# Ranking minibinder mutations against a YiiX/YebB-like cysteine hydrolase

A site that mixes greasy side chains with exposed backbone and charged groups poses a chemical problem: a binder must cover the nonpolar surface without leaving polar atoms stripped of water and unpaired. Here such a site spans loops, helices and strand residues of a YiiX/YebB-like N1pC/P60 family cysteine hydrolase from Bacillaceae. All structures and changes in binding described here are predictions, not measurements.

Target sequence: MKILGNSHLQKADIILVKGAYLIDTGIKLITHSQFSHVALVSNPDTMEIIEATPMGVIRNSINQYTGYTSVFRLKTLTTGQAANIVKYAEQQLGKPYDFGEIVHQFLRYIFHVPDNHVEKTRFICSTLVNAAYLSERIKLTKQNLPSPEDIYESTLLTKVADI

Starting binder: QSPRERLRRTLIGLGRFAYRTGVHIPQHARRQYRIFQREVRAAGGRVPPETIRYMQYNLRRVLAFAAWLFRVSGALLRAAARL

Predicted structure:
């Protein structure tokens, strides 16, 4: 269990991870990205994150990740915006994983299939985080259903730490 | 190599990837479910029944997706064998 010395985390920080779950690895390989998984910091004091996984939207610890982990931040967030972003993610706890969107991301990158504007009742790792930021009207990416690579490429985010 | 041989290798690669995914995601899901069960026991019955039902449902969905992936894998490998 390894943690940064002083906490470098803030509420609503975006965690990009290399190789957290095998189902995400297909997206990483197709997009030629070093990152395959995305999570949202919910409580920086306890190193708690919220993430969409094959077991649904769950709370977890950043310390469970063993691969290369980077922390990204929208530095213009107010404390209130960060709280609301996390509140949105907390309201999604237990909601199921979107295996169809995994297939859609595969098709998007291999065959350039257009985005479908699907109801957001199921999530993959990156679409949960994107939806949380959209709840505060912050559009991180031009895509409606971003991949982890699309989030990594956001010009609004600043890398603030590596783990 | 020929276009036919490239297609065959692609189908085999996709089939193997589908198979490996179908093996590995249930393993990770069962590990997460065991962690959850330990947390439920530690909470002394304070976990809402809704949360338990969600985790059981999500595990079933993982297993159903894995079964689908095995069918896809089989179809891809059979297609490759005909090339």
């Amino acid at each position: 269990m390894k943690i940064l010395g002083n906490s470098h985390l803030q509420k609503a920080d975006i965690i990009l991870v290399k190789g957290a779950y095998l189902i995400d690895t297909g997206i990483k390989l197709i997009t030629h990205s070093q990152f395959s998984h995305v999570a949202l910091v919910s409580n920086p004091d306890t190193m708690e994150i919220i993430e969409a996984t094959p077991m649904g939207v769950i709370r977890n610890s950043i310390n469970q990740y063993t691969g290369y982990t980077s922390v990204f931040r929208l530095k213009t967030l107010t404390t209130g915006q960060a709280a609301n972003i996390v509140k949105y993610a907390e309201q999604q706890l237990g909601k199921p994983y979107d295996f169809g969107e995994i297939v859609h991301q595969f098709l998007r990158y291999i065959f350039h299939v257009p985005d479908n504007h699907v109801e957001k009742t199921r999530f993959i790792c990156s679409t949960l985080v994107n939806a949380a930021y959209l709840s505060e009207r912050i559009k991180l990416t031009k895509q409606n259903l971003p991949s982890p690579e699309d989030i990594y490429e956001s010009t609004l985010l600043t890398k603030v730490a590596d783990i | 190599q020929s276009p036919r041989e490239r297609l065959r290798r692609t189908l085999i690669g996709l089939g193997r990837f589908a198979y490996r995914t179908g093996v590995h995601i249930p393993q990770h899901a069962r590990r997460q479910y065991r962690i959850f069960q330990r947390e439920v026991r530690a909470a002394g019955g304070r976990v809402p029944p809704e949360t338990i039902r969600y985790m059981q449902y999500n595990l079933r969905r993982v297993l159903a997706f894995a079964a689908w992936l095995f069918r896809v894998s089989g179809a891809l490998l059979r297609a490759a064998a005909r090339l």

The 83-residue binder meets the target with two helices. Each variant is made from, and compared with, the best design so far, called the parent.

## Variant 1: H24F

Problem: What happens when binder His24, in helix 1, becomes phenylalanine?

Solution: Predicted affinity is lower, and the parent stays. His24 rests against target Leu22, whereas the variant cannot be placed reliably. Phenylalanine might seem a natural partner for leucine, so histidine's polarity or smaller ring may matter.

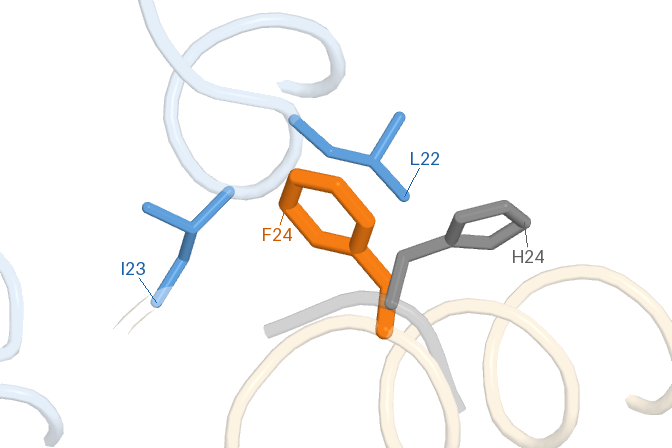
H24F overlaid on the parent's pose near target Leu22 and Ile23, with the old side chain gray, the new one orange and target residues blue. Dashes in these pictures mark polar contacts in a single prediction; the discussion ignores those that don't recur across predictions.

## Variant 2: R61E

Problem: How does reversing the charge of binder Arg61, in helix 2, affect the ranking?

Solution: The variant ranks worse and is dropped. Arg61 lies near the like charge of target Arg122, but it also contacts target Pro96 and Phe99 and hydrogen-bonds to the Tyr97 backbone. Glutamate yields no dependable pose, suggesting that those contacts outweigh the repulsion in this parent.

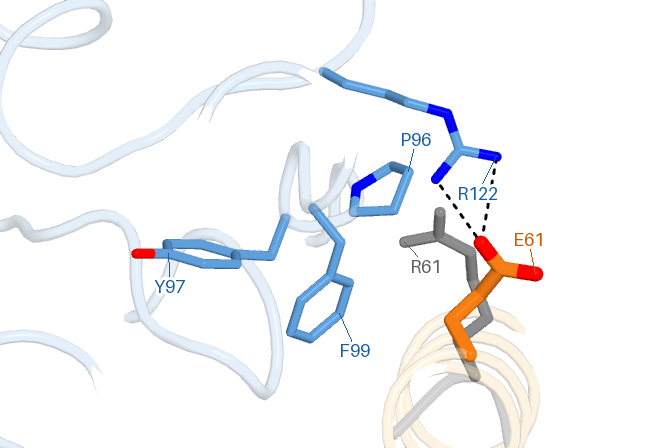
R61E beside target Pro96, Tyr97, Phe99 and Arg122.

## Variant 3: Y54R

Problem: What follows from replacing binder Tyr54, in helix 2, with arginine?

Solution: Predicted affinity falls, so tyrosine stays. Its ring lies against target Gly94, in a loop, while the variant's placement is uncertain. Extra positive charge may be unwelcome near a site bearing Lys95 and Arg122.

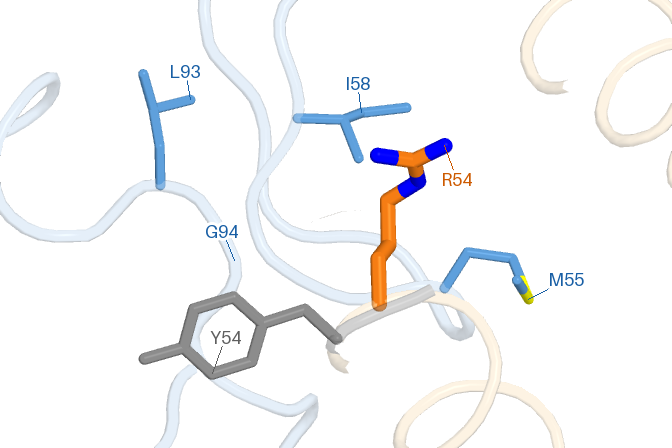
Y54R overlaid on the parent's pose near target Met55, Leu93 and Gly94.

## Variant 4: G15A and Q32R

Problem: How does the binder fare with alanine at 15 and arginine at 32, both in helix 1?

Solution: It ranks better and becomes the parent. Gln32 only grazes target Met55, Ile58 and Asn60, whereas Arg32 settles against Met55 and Ile58, plausibly using its long aliphatic stem. Binder position 15 has no lasting target contact either way, but alanine favors helices more than glycine does. This pairing cannot separate the two effects.

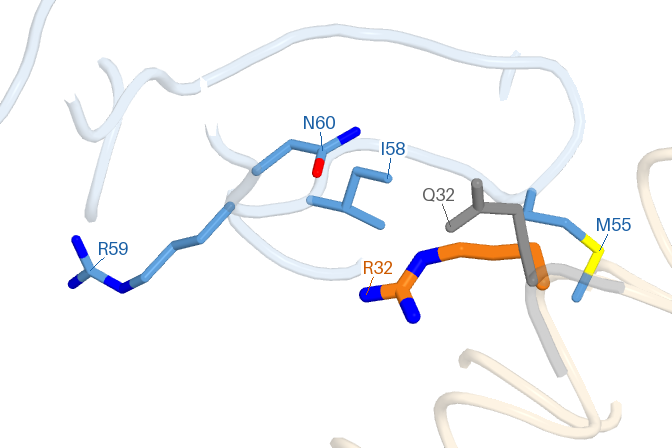
Q32R beside target Met55, Ile58, Arg59 and Asn60.

## Variant 5: M55L, R61E and F65A

Problem: What do these three mutations in binder helix 2 do together?

Solution: Predicted affinity is far lower, and none is kept. In the parent, binder Met55 touches the target's own Met55, Arg61 bonds to target backbone, and Phe65 covers target Phe99 and Val103. No convincing complex emerges. Alanine probably leaves that hydrophobic patch bare, though any of the three could contribute.

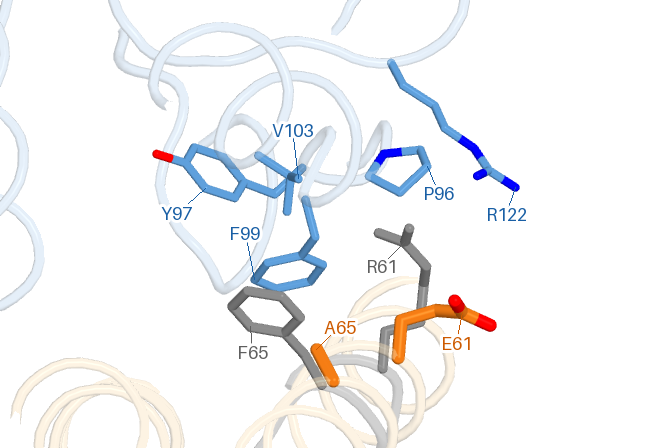
R61E and F65A overlaid on the parent's pose near target Phe99, Val103 and Arg122.

## Variant 6: R61E

Problem: How does R61E alone fare in a binder carrying Ala15 and Arg32?

Solution: It ranks far worse, leaving the parent in place. Arginine's contacts with target Pro96, Tyr97 and Phe99 again give way to an unresolved pose. The helix 1 mutations evidently do not compensate.

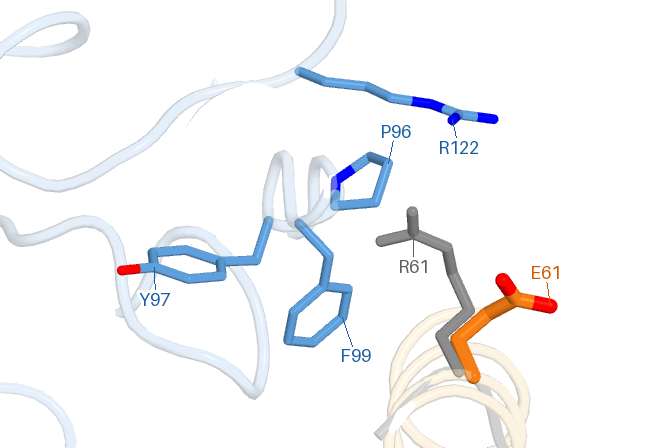
R61E superimposed on the parent near target Pro96, Tyr97, Phe99 and Arg122.

## Variant 7: I25W and Y57V

Problem: What results from enlarging binder Ile25 in helix 1 while shrinking Tyr57 in helix 2?

Solution: Predicted affinity is about unchanged, and the parent stays. Trp25 retains contact with target Ile23 and Pro54 and also reaches Tyr97, Phe99 and Ile102. However, binder Arg61 loses its hold on target Tyr97 and Phe99, and Val57 gives up tyrosine's faint contact with target Pro96 and Arg122. Gains and losses may cancel.

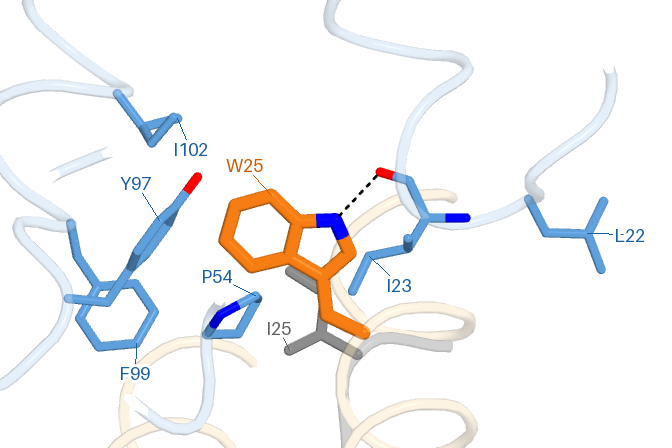
I25W among target Ile23, Pro54, Tyr97, Phe99 and Ile102.

## Variant 8: I25V, N58Q and F65W

Problem: How does the binder respond when three side chains keep their chemical class but change size?

Solution: The variant ranks far worse and is set aside, with no trustworthy pose. In the parent, Ile25 meets target Ile23 and Pro54, Phe65 meets target Phe99 and Val103, and Asn58 in helix 2 hydrogen-bonds to the target Met55 backbone. Such bonds need precise geometry, so glutamine's extra length is one possible cause.

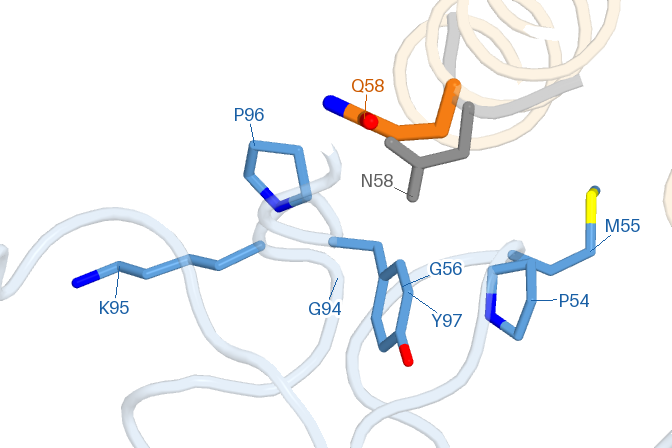
N58Q overlaid on the parent's pose near target Met55, Gly94 and Pro96.

## Variant 9: P3R, F17L and L59R

Problem: What is the effect of arginines at binder positions 3 and 59, with leucine at 17?

Solution: Predicted affinity drops sharply, and the parent stays. Pro3 has no stable target contact, but Phe17 in helix 1 lies over target Gly26 and Leu59 in helix 2 touches target Met55. The variant's binding mode is unclear; a charge beside methionine or the loss of the flat ring could each be costly.

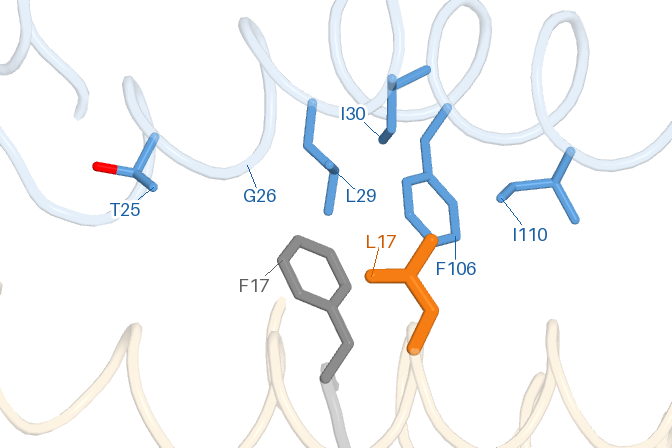
F17L near target Thr25, Gly26, Leu29 and Phe106.

## Variant 10: R32L and Y54Q

Problem: Where does a binder with Leu32 and Gln54 rank?

Solution: It ranks far worse and is discarded. The mutations remove Arg32, which lies along target Met55 and Ile58, and Tyr54, which covers target Gly94. Leucine may lack arginine's reach, but without a reliable model neither mutation can be singled out.

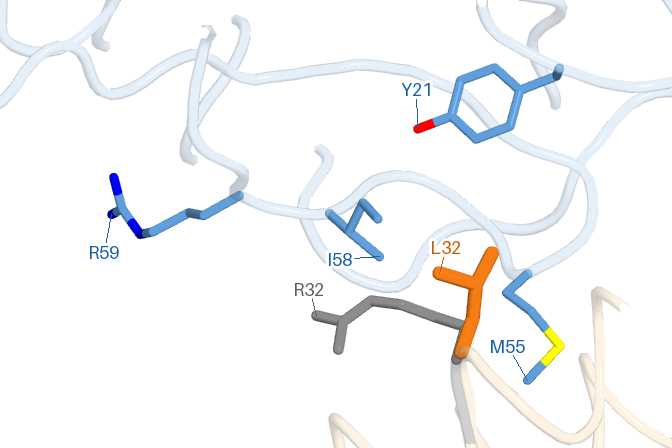
R32L superimposed on the parent near target Tyr21, Met55 and Ile58.

## Variant 11: Y54Q, R61E and V62A

Problem: What happens when binder helix 2 receives Gln54, Glu61 and Ala62 together?

Solution: Predicted affinity is higher, and all three carry forward. Glu61 forms a salt bridge with target Arg122, Gln54 maintains contact with target Gly94, and Ala62 touches target Phe99 where valine touched Pro54. In helix 1, His28 gains a hydrogen bond to target Thr53 and contact with Pro54. Binder Phe17 reaches target Thr25, while binder Leu14 leaves target Phe106.

Since R61E alone ranks worse, its value appears to depend on its neighbors. Smaller side chains at 54 and 62 may let the binder settle so that the charges can pair.

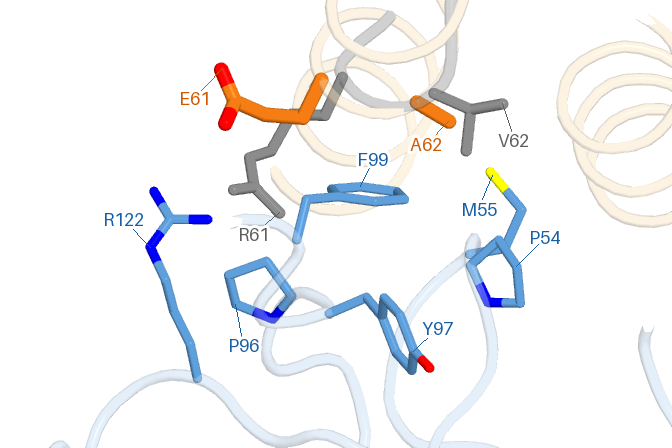
R61E and V62A beside target Pro54, Pro96, Phe99 and Arg122.

## Variant 12: T21V, Q54N and F65L

Problem: How does the binder fare with valine at 21, asparagine at 54 and leucine at 65?

Solution: This combination ranks far worse and is not kept. In the parent, Thr21 in helix 1 contacts target Ile23, Gln54 contacts target Gly94, and Phe65 contacts target Phe99 and Val103. The variant has no well-defined placement. The smaller residues at 54 and 65 may fall short of their partners, or threonine's hydroxyl may matter.

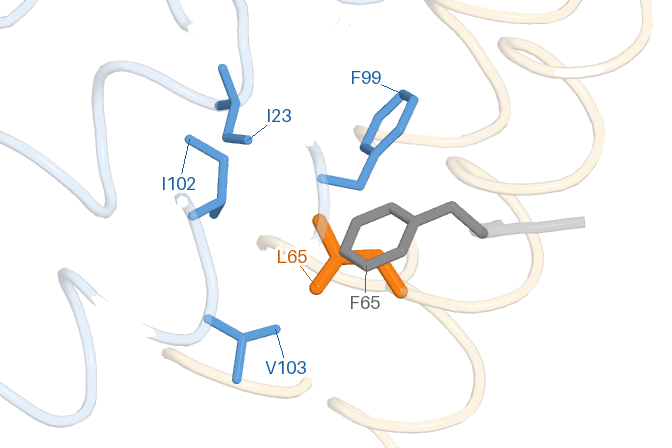
F65L near target Ile23, Phe99, Ile102 and Val103.

## Variant 13: L59V and F65I

Problem: What comes of putting two beta-branched residues into binder helix 2?

Solution: Predicted affinity is much lower, so the parent stands. Leu59 meets target Met55 and Phe65 meets target Phe99 and Val103, but the variant cannot be positioned with confidence. Both replacements are smaller and less suited to a helix, suggesting that hydrophobicity alone is insufficient.

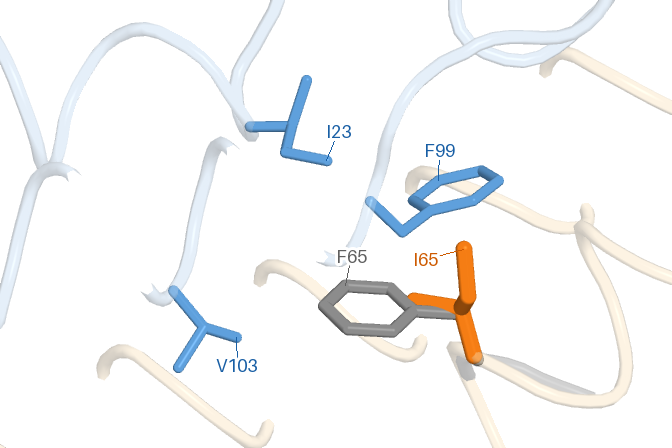
F65I overlaid on the parent's pose near target Ile23, Phe99 and Val103.

## Variant 14: P26V

Problem: What happens when binder Pro26, in helix 1, becomes valine?

Solution: The variant ranks better and is the new parent. Neither residue holds a steady contact with the target. Nearby, binder Thr21, His24 and His28 gain packing against target Leu22, Tyr21 and Thr53, respectively, while binder Ala62 and Trp68 lose target Phe99 and Val103. Proline interrupts helical hydrogen bonding, so removing it may reposition its neighbors.

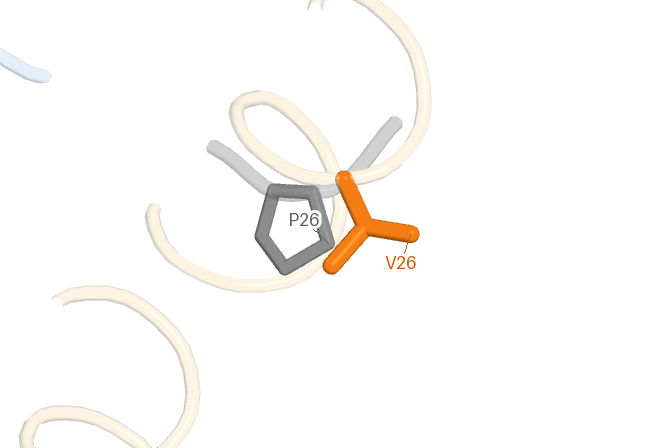
P26V, with no target residue close enough to be drawn.

## Variant 15: A15G

Problem: What is the effect of returning binder Ala15 to glycine?

Solution: Predicted affinity is far lower, and alanine stays. Neither residue consistently touches the target, so contacts do not explain the result. This single mutation shows that Ala15 matters in this parent, probably by steadying helix 1.

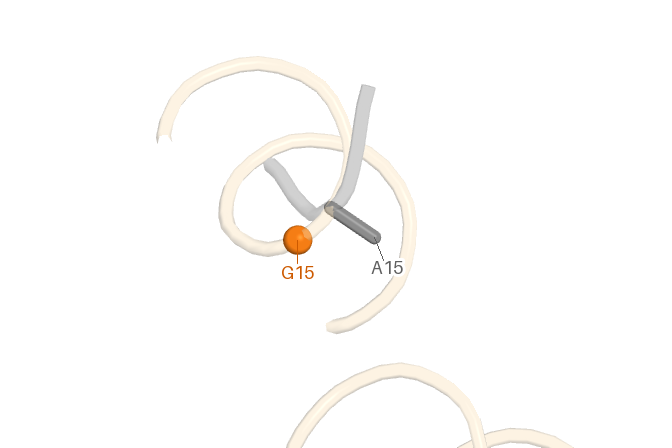
A15G, with no target residue within drawing range.

## Variant 16: R32L, Y33F and L59P

Problem: Where does a binder with Leu32, Phe33 and Pro59 rank?

Solution: It ranks far worse and is dropped. All three parent residues press against target Met55, and the variant yields no credible pose. Proline may distort helix 2, although losing Arg32 or the Tyr33 hydroxyl could also contribute.

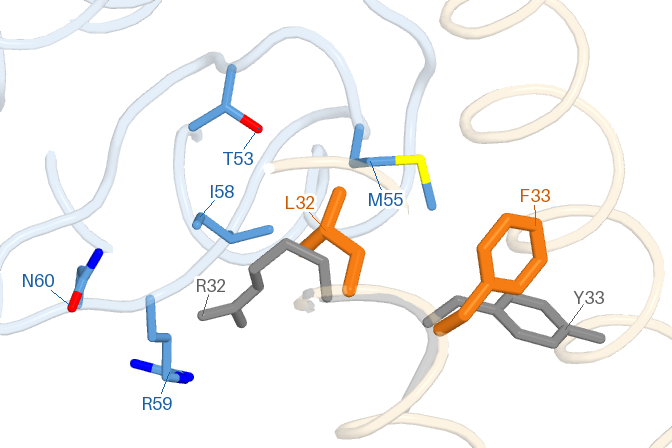
Y33F and R32L superimposed on the parent near target Thr53, Met55 and Ile58.

## Variant 17: R32A and E61I

Problem: What follows when binder Arg32 and Glu61 both become nonpolar?

Solution: Predicted affinity falls steeply, and the parent is retained. Alanine is probably too short to span target Met55 and Ile58 as arginine does, and isoleucine cannot replace the salt bridge to target Arg122. The pose is uncertain, as is each mutation's share of the loss.

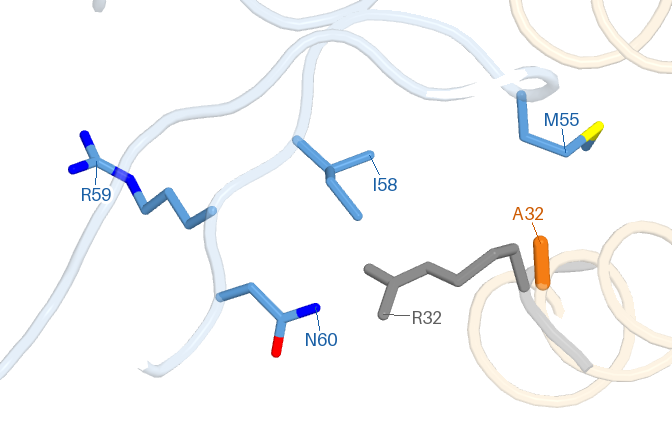
R32A overlaid on the parent's pose near target Met55, Ile58 and Asn60.

## What this target wants from a binder

The best design is variant 14, which carries G15A, P26V, Q32R, Y54Q, R61E and V62A. It ranks far better than the start and has a confidently predicted interface.

Final binder: QSPRERLRRTLIGLARFAYRTGVHIVQHARRRYRIFQREVRAAGGRVPPETIRQMQYNLREALAFAAWLFRVSGALLRAAARL

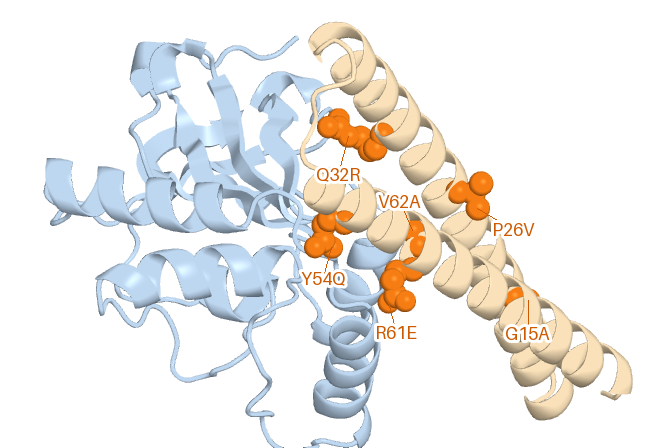
The final complex, with the target pale blue, the binder pale orange and side chains that differ from the start as orange spheres.

The predictions favor surrounding target Met55 with binder His28, Ala29, a long Arg32, an aromatic Tyr33 and a nonpolar Leu59. Binder Asn58 supplies hydrogen bonds to the backbone of target Met55 and Gly94, and His28 supplies one to target Thr53. Binder Phe17, Thr21, His24 and Ile25 line the target stretch from Tyr21 to Gly26, while Phe65 covers target Ile23 and Phe99. Binder Tyr57 and Glu61 engage target Arg122, but glutamate is favored only in the company of Gln54 and Ala62. Away from the contacts, alanine at 15 and valine at 26 are preferred to glycine and proline.

The predictions argue against phenylalanine at binder position 24, arginine at 54 and an isolated charge reversal at 61. Every variant replacing binder Arg32, Leu59 or Phe65 also ranks far worse, although always alongside other mutations, so their individual importance remains an inference.